Q: The starting design is an 81-residue minibinder against a cupin domain protein from Propionibacterium.

Target: MGDGQTTRTENVVRTGIVAELPLVAESIVSRILVDNDLLQVTQFTFGAGQTLSEHTSSRAAVVQVLEGELVFRLNGEDNLLRAGDCLYMAPDTPHSVRAETDCRMALVLVDPQG

Starting design: SLGKYPYRLVIILEPDPDDPGYYKAPVALYPRGGLRPLVELKARIPKGSDEAVMRILRRLGRIVLNTAKVSEPDVEFYRLN

In silico complex, binder last:
Amino acid sequence: MGDGQTTRTENVVRTGIVAELPLVAESIVSRILVDNDLLQVTQFTFGAGQTLSEHTSSRAAVVQVLEGELVFRLNGEDNLLRAGDCLYMAPDTPHSVRAETDCRMALVLVDPQG
Amino acid sequence: SLGKYPYRLVIILEPDPDDPGYYKAPVALYPRGGLRPLVELKARIPKGSDEAVMRILRRLGRIVLNTAKVSEPDVEFYRLN
């Protein structure tokens, strides 16, 4: 069990996350911020050039880019996202990710059974 | 097996079978005798020289300790695998 696990009825406020999850060159680092049976919130940092190979998830996903530039490849199509941009991925959508710069994103995974 | 240290910092460094150019490296700080981490990061680190990988792991360890506000003399370090 990770340090972000709570029940679905507990309110969670997380502050100071940027300081607790700094950019680390030549790596991808993540921290789970909220984890319950409805959803999981994770924040990622990517050093420039880092990649996540193509995969799928049974959960629906929302990505918001907080800093820098990322390319999401969805069903074979590249989409460049910058700070403030948002992406929704339906369950089971094949995707991969490449960081064009040092970047940061938030990921929310939602159980479609709700 | 528990020492005099109030905390354990545990790093697991394993090849990632889904991304062979990377290691997976969870980094977690536990209280003495505890099974739940106080702070946990998950990292993916490109394979490289032992020195380059260790530099990244040391930085990740420092990030975890700083987040938990825990001093290095209070920590027993474990590297698994």
């Amino acid at each position: 069990m990770g340090d972000g696990q709570t029940t679905r009825t507990e309110n969670v406020v997380r502050t100071g996350i940027v300081a607790e999850l700094p950019l680390v060159a030549e790596s991808i680092v993540s921290r789970i911020l909220v984890d319950n049976d409805l959803l999981q919130v994770t924040q990622f940092t990517f050093g420039a050039g880092q990649t996540l190979s193509e995969h799928t998830s049974s959960r629906a996903a929302v990505v918001q880019v907080l800093e820098g530039e990322l390319v999401f490849r969805l069903n074979g199509e590249d989409n460049l996202l910058r700070a403030g941009d948002c992406l929704y991925m339906a369950p089971d959508t094949p995707h991969s990710v490449r960081a064009e710069t040092d970047c940061r994103m938030a990921l929310v995974l939602v159980d479609p059974q709700g | 097996s528990l020492g005099k240290y109030p905390y354990r910092l545990v790093i697991i460094l394993e090849p990632d079978p889904d991304d062979p150019g990377y290691y997976k490296a969870p980094v977690a700080l536990y209280p003495r005798g505890g099974l739940r981490p106080l702070v946990e990061l998950k990292a993916r680190i490109p394979k490289g020289s032992d020195e380059a990988v260790m530099r990244i792991l040391r930085r990740l360890g420092r990030i975890v300790l700083n987040t938990a506000k825990v001093s290095e003399p209070d920590v027993e370090f474990y590297r698994l695998n």

How does it sit on the target?

A: Every structure and binding effect here is computed, not measured. The binder's third strand pairs with a target strand, K42 and R44 making backbone hydrogen bonds with target S30 and I28, while L41 rests against target V29 and R31. The binder's first helix follows the target from E20 to V29. Binder D19 and Y22 reach a second patch, hydrogen bonding with target S53, Q50 and T51.

Q: What does V to R at position 39, in the third strand, do?

A: It gives a poorer predicted binder. V39 only grazes target R31. The arginine forms a salt bridge with target E20 but brings its positive charge near R31, and binder R59 loses its hydrogen bond to the target L23 backbone. Repulsion may outweigh the new attraction.

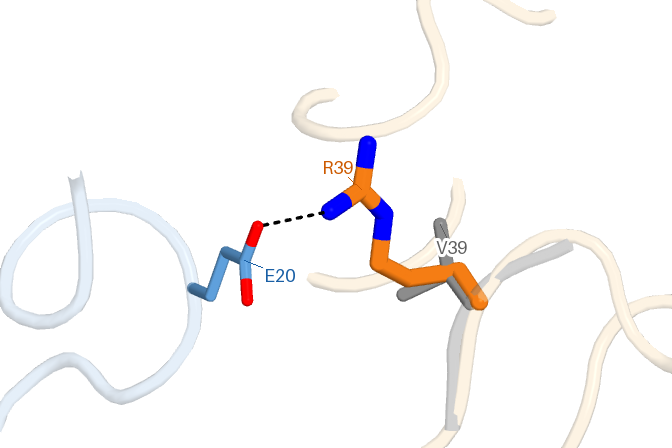
V to R at position 39 near target E20, with the old binder laid onto the new pose, the old side chain gray, the new one orange and target residues blue. The close-ups each come from a single predicted structure, whose polar contacts are dashed; a bond that most other predictions lack is treated as absent in the text.

Q: How about D to R at loop position 18, with L to Q at strand position 41?

A: This design is a far poorer predicted binder. Beforehand, D18 brushes target S53 and L41 lies against target V29 and R31. The edited binder cannot be placed reliably, so there are no new contacts to read, and neither edit can take the blame alone.

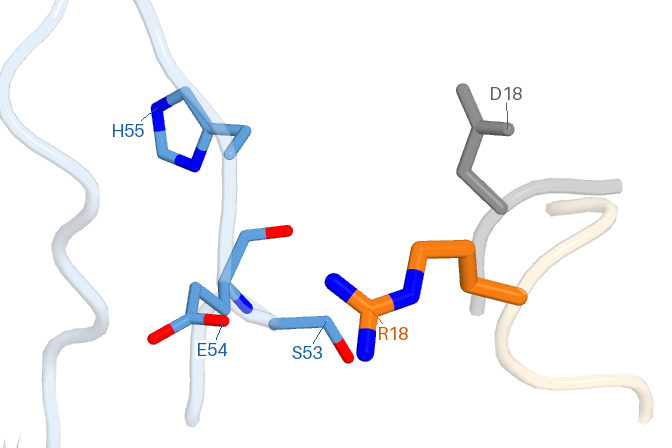
D to R at position 18, laid onto the earlier design's pose, with target S53, E54 and H55.

Q: And E to R at position 40, in the third strand?

A: Predicted binding is about the same. E40 skims target D3 and R31, and the arginine adds only a faint touch on target G2. Binder R36 gains a salt bridge with target D3 without evident benefit. The start remains the working design.

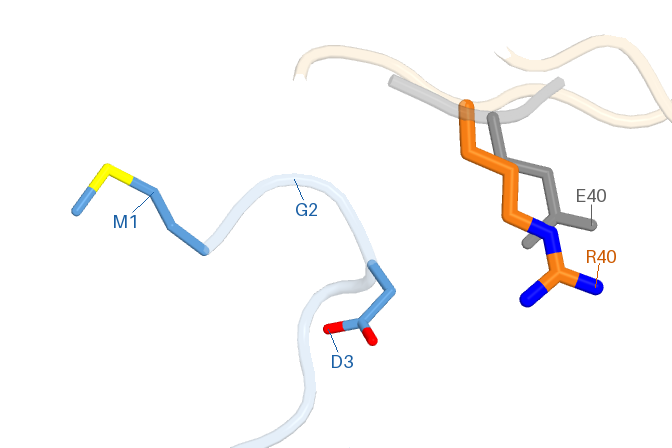
E to R at position 40, with target M1, G2 and D3.

Q: What happens with D to L at loop position 19?

A: The result is a better predicted binder and becomes the working design. The aspartate's hydrogen bonds with target S53 give way to leucine packing against target L52 and S53, while binder R44 loses contact with L52. Nonpolar contact seems a worthwhile trade for those hydrogen bonds.

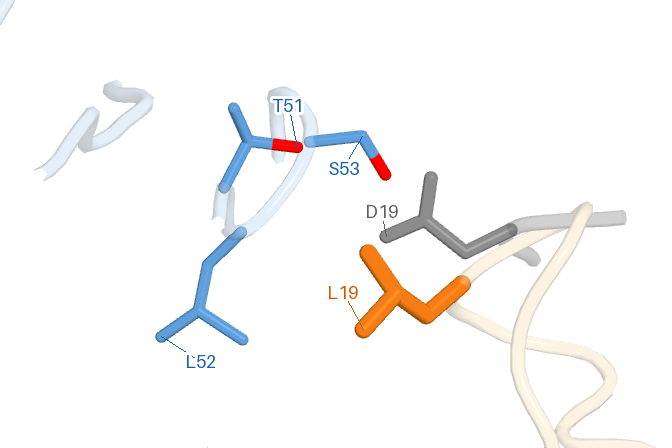
D to L at position 19, with target T51, L52 and S53.

Q: What of K to L at position 42, in the third strand?

A: That makes a poorer predicted binder. Either residue pairs its backbone with target S30. Elsewhere, binder E40 loses a backbone hydrogen bond to target D3 and binder L60 leaves target V29, although binder R55 gains a salt bridge with target E26. The local contact does not explain the preference for lysine.

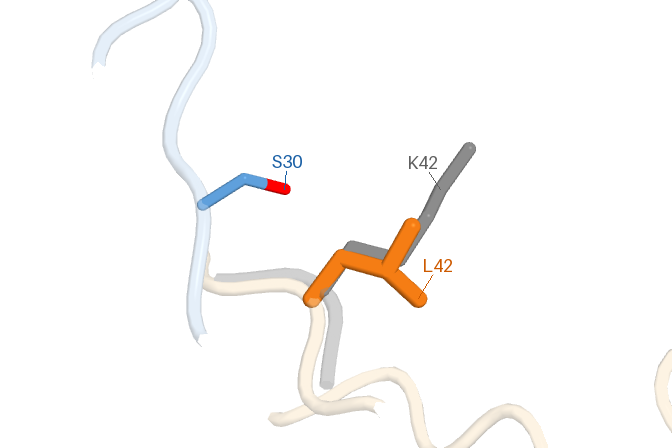
K to L at position 42, with target S30.

Q: Suppose L goes back to D at position 19, along with A to R at position 52 in the first helix?

A: Together they give a better predicted binder, now the working design. D19 recovers its hydrogen bonds with target S53. Where A52 has no lasting contact, the long, positive arginine forms a salt bridge with target E26. Binder R44 shifts its packing from target I28 to L52, and binder R59 settles against target V24. Only position 52 now differs from the start, so R52 accounts for the gain over that design, probably through the charge pairing.

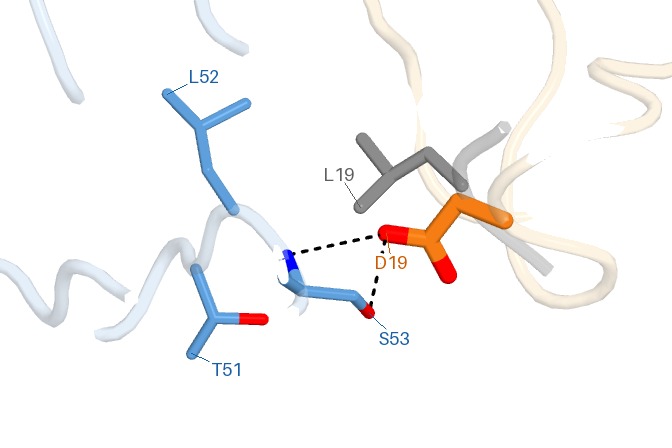
L to D at position 19, with target T51, L52 and S53.

Q: How does R to E at loop position 36 fare with L to F at position 41?

A: The pair yields a much poorer predicted binder. In the working design, R36 leans on target M1 and L41 on target V29 and R31; with the edits, no dependable arrangement emerges. The reversed charge, the bulky ring or both could be responsible.

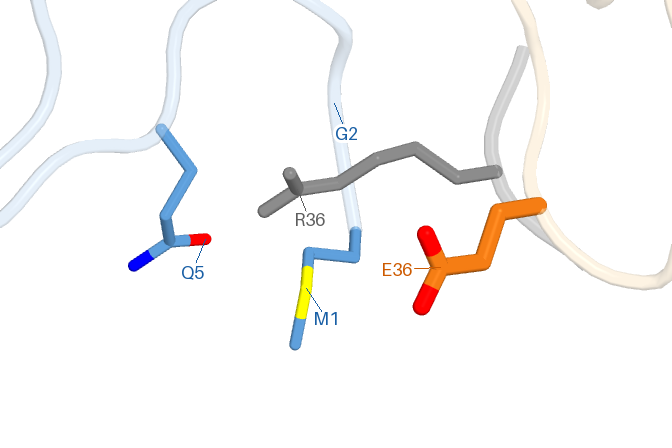
R to E at position 36, laid onto the earlier design's pose, with target M1, G2 and Q5.

Q: What about L to S at position 41 alone?

A: It is a far poorer predicted binder. Serine hydrogen bonds with target R31, as does binder T67, but the leucine's packing against target V29 and R31 disappears, and binder L60 also parts from V29. A small polar residue apparently cannot replace that hydrophobic contact.

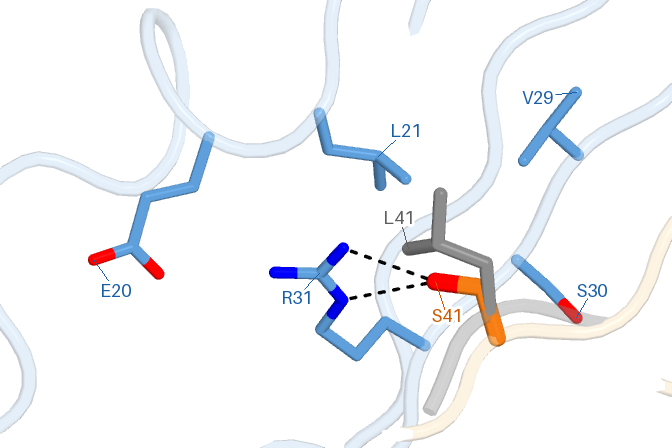
L to S at position 41, with target residues including V29 and R31.

Q: And two strand edits, V to Y at position 39 and L to Y at position 41?

A: A much poorer predicted binder results. Y39 only skims target E20 and R31. Y41 keeps the leucine's partners, adds target L21 and P22, and hydrogen bonds to the E20 backbone. However, binder R36, R59 and L60 lose their respective contacts with target M1, L23 and V29. The rings may make room at their neighbours' expense, though their effects cannot be separated.

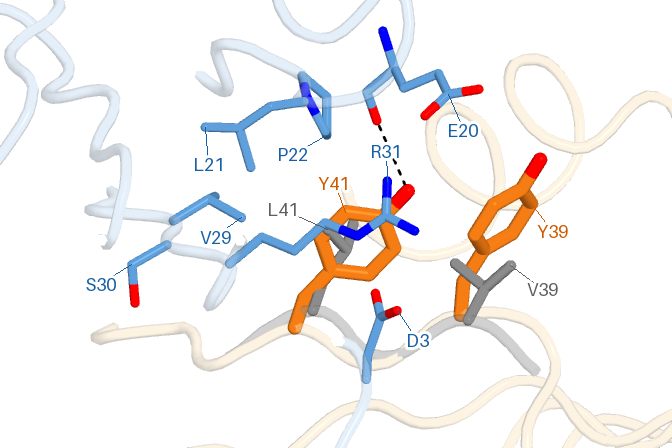
V to Y at position 39 and L to Y at position 41, with target residues including E20, L21, P22, V29 and R31.

Q: What follows from R to P at position 59, in the first helix?

A: The design is a far poorer predicted binder. R59 hydrogen bonds to the target L23 backbone and lies against target V24. Proline holds no steady contact, and the binder sits differently. Lacking a backbone amide hydrogen, proline may also disturb the helix.

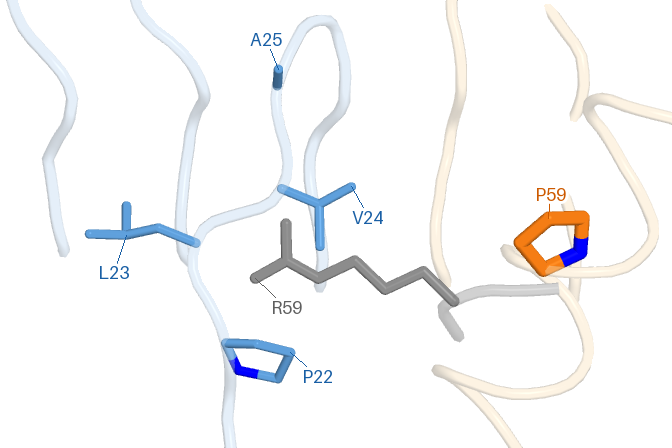
R to P at position 59, with target P22, L23, V24 and A25.

Q: How does L to M at position 41 compare?

A: It is a poorer predicted binder, so leucine stays. Methionine keeps target V29 and reaches target L21 but gives up target R31. It is still hydrophobic, which may explain why it costs less than serine, but its flexible, unbranched chain seems to fit less well than leucine.

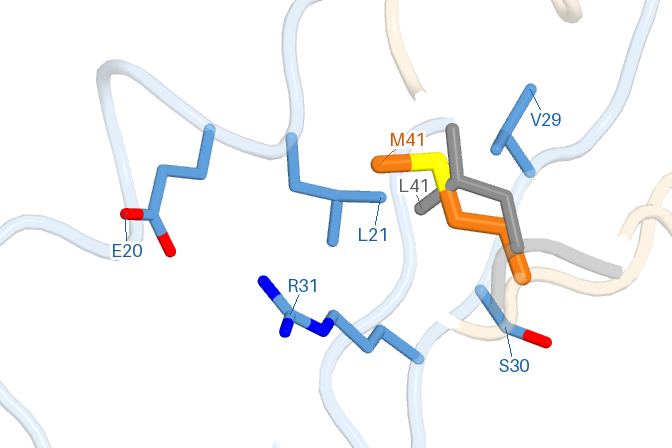
L to M at position 41, with target residues including L21, V29 and R31.

Q: What does T to I at position 67, in the first helix, do?

A: It makes a better predicted binder and is carried into the working design. Threonine rests against target E20, whereas isoleucine contacts both E20 and target R31, and binder L41 now reaches target L21 too. Charged residues have nonpolar carbon stems, and isoleucine plausibly covers these, extending the hydrophobic patch.

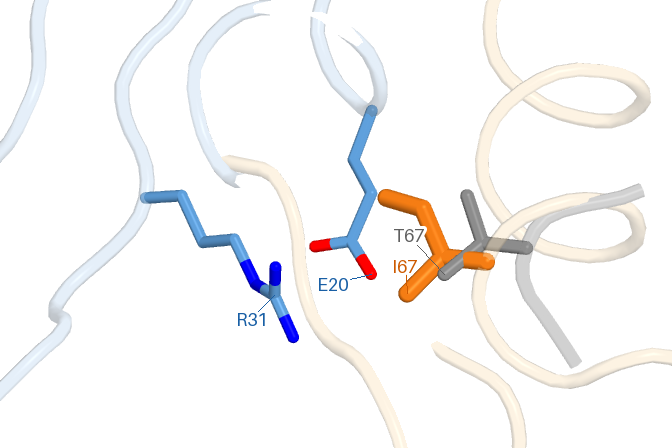
T to I at position 67, with target E20 and R31.

Q: What about K to H at strand position 42 with I to H at helix position 63?

A: That combination is a far poorer predicted binder. H42 keeps the backbone pairing with target S30 but loses a further hydrogen bond to it. H63 touches target P22, as isoleucine does, and adds packing and a hydrogen bond with target E20. Meanwhile binder L41, R59 and I67 lose their respective contacts with target L21, V24 and R31. A polar ring may unsettle this patch, but neither edit is isolated.

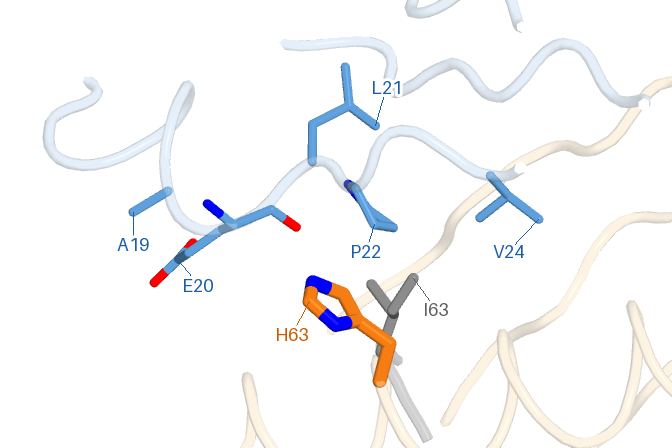
I to H at position 63, with target residues including E20, P22 and V24.

Q: And P to A at loop position 37?

A: Alanine gives a poorer predicted binder. Proline only brushes target M1, G2 and D3, and alanine has no persistent contact. Further along, binder K42 and R44 lose hydrogen bonds to target S30 and T51, though the backbone pairing survives. Proline's rigidity may help position the strand that follows.

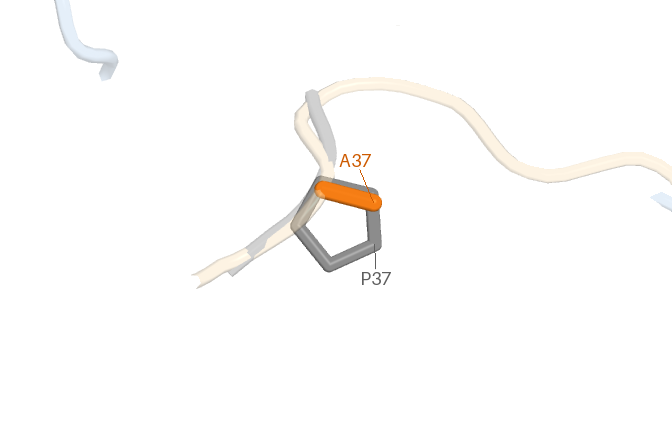
P to A at position 37, with the old binder laid onto the new pose and no target residue near enough to draw.

Q: What happens with R to F at position 44, in the third strand?

A: It is a comparable predicted binder, and the working design keeps arginine. Phenylalanine gives up the hydrogen bond to target T51 and the contact with target L52, resting on target I28 instead. The backbone pairing with I28 remains.

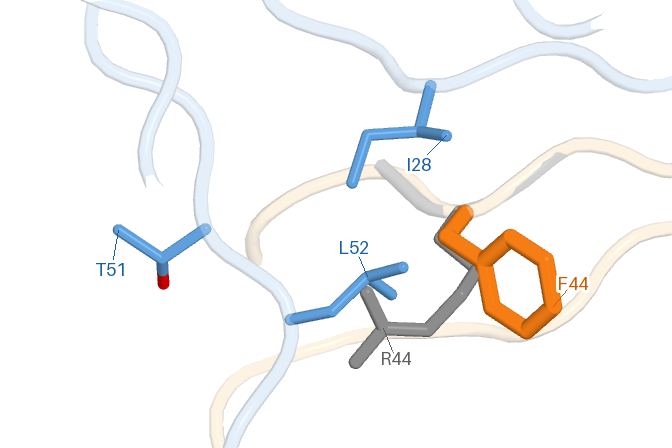
R to F at position 44, with target I28, T51 and L52.

Q: And R to S at position 44?

A: Predicted binding is again essentially unchanged, and the edit is not kept. Serine also loses target T51 and L52 while touching target I28 and pairing with its backbone. Such different side chains faring alike suggests that the backbone matters most here.

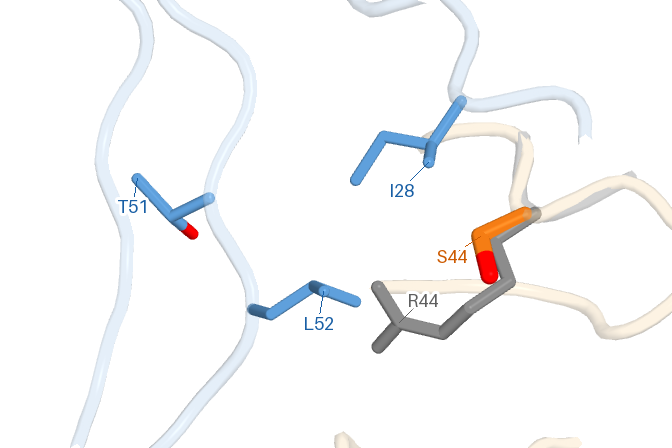
R to S at position 44, with target I28, T51 and L52.

Q: Which design comes out best overall?

A: The one with A to R at position 52 and T to I at position 67. It is a far better predicted binder than the start, with a confidently modelled interface.

Final design: SLGKYPYRLVIILEPDPDDPGYYKAPVALYPRGGLRPLVELKARIPKGSDERVMRILRRLGRIVLNIAKVSEPDVEFYRLN

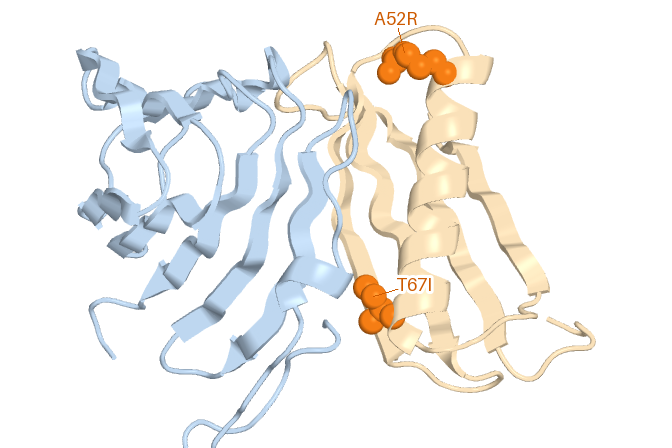
The whole final complex, with the target pale blue, the binder pale orange and the changed side chains, R52 and I67, as orange spheres.

Q: What does this target want from a binder?

A: The predictions favor a strand whose backbone pairs with target S30 and I28 through positions 42 and 44, beside a hydrophobic group of L41, L60, I63 and I67 covering target E20, L21, P22, V29 and R31. Position 41 favors leucine over both serine and methionine, and every paired edit that replaces it fares far worse.

Around that core, they favor arginine at 52 to pair with target E26, arginine at 59 to reach the target L23 backbone, lysine at 42 and proline at 37. Positions 40 and 44 tolerate the replacements tried. Position 19 prefers leucine to aspartate in the starting design, though leucine is untested alongside R52.

They argue against a positive charge at 39 beside target R31, proline at 59 in the helix, and polar or bulky replacements in the core that gain a hydrogen bond while giving up the surrounding packing.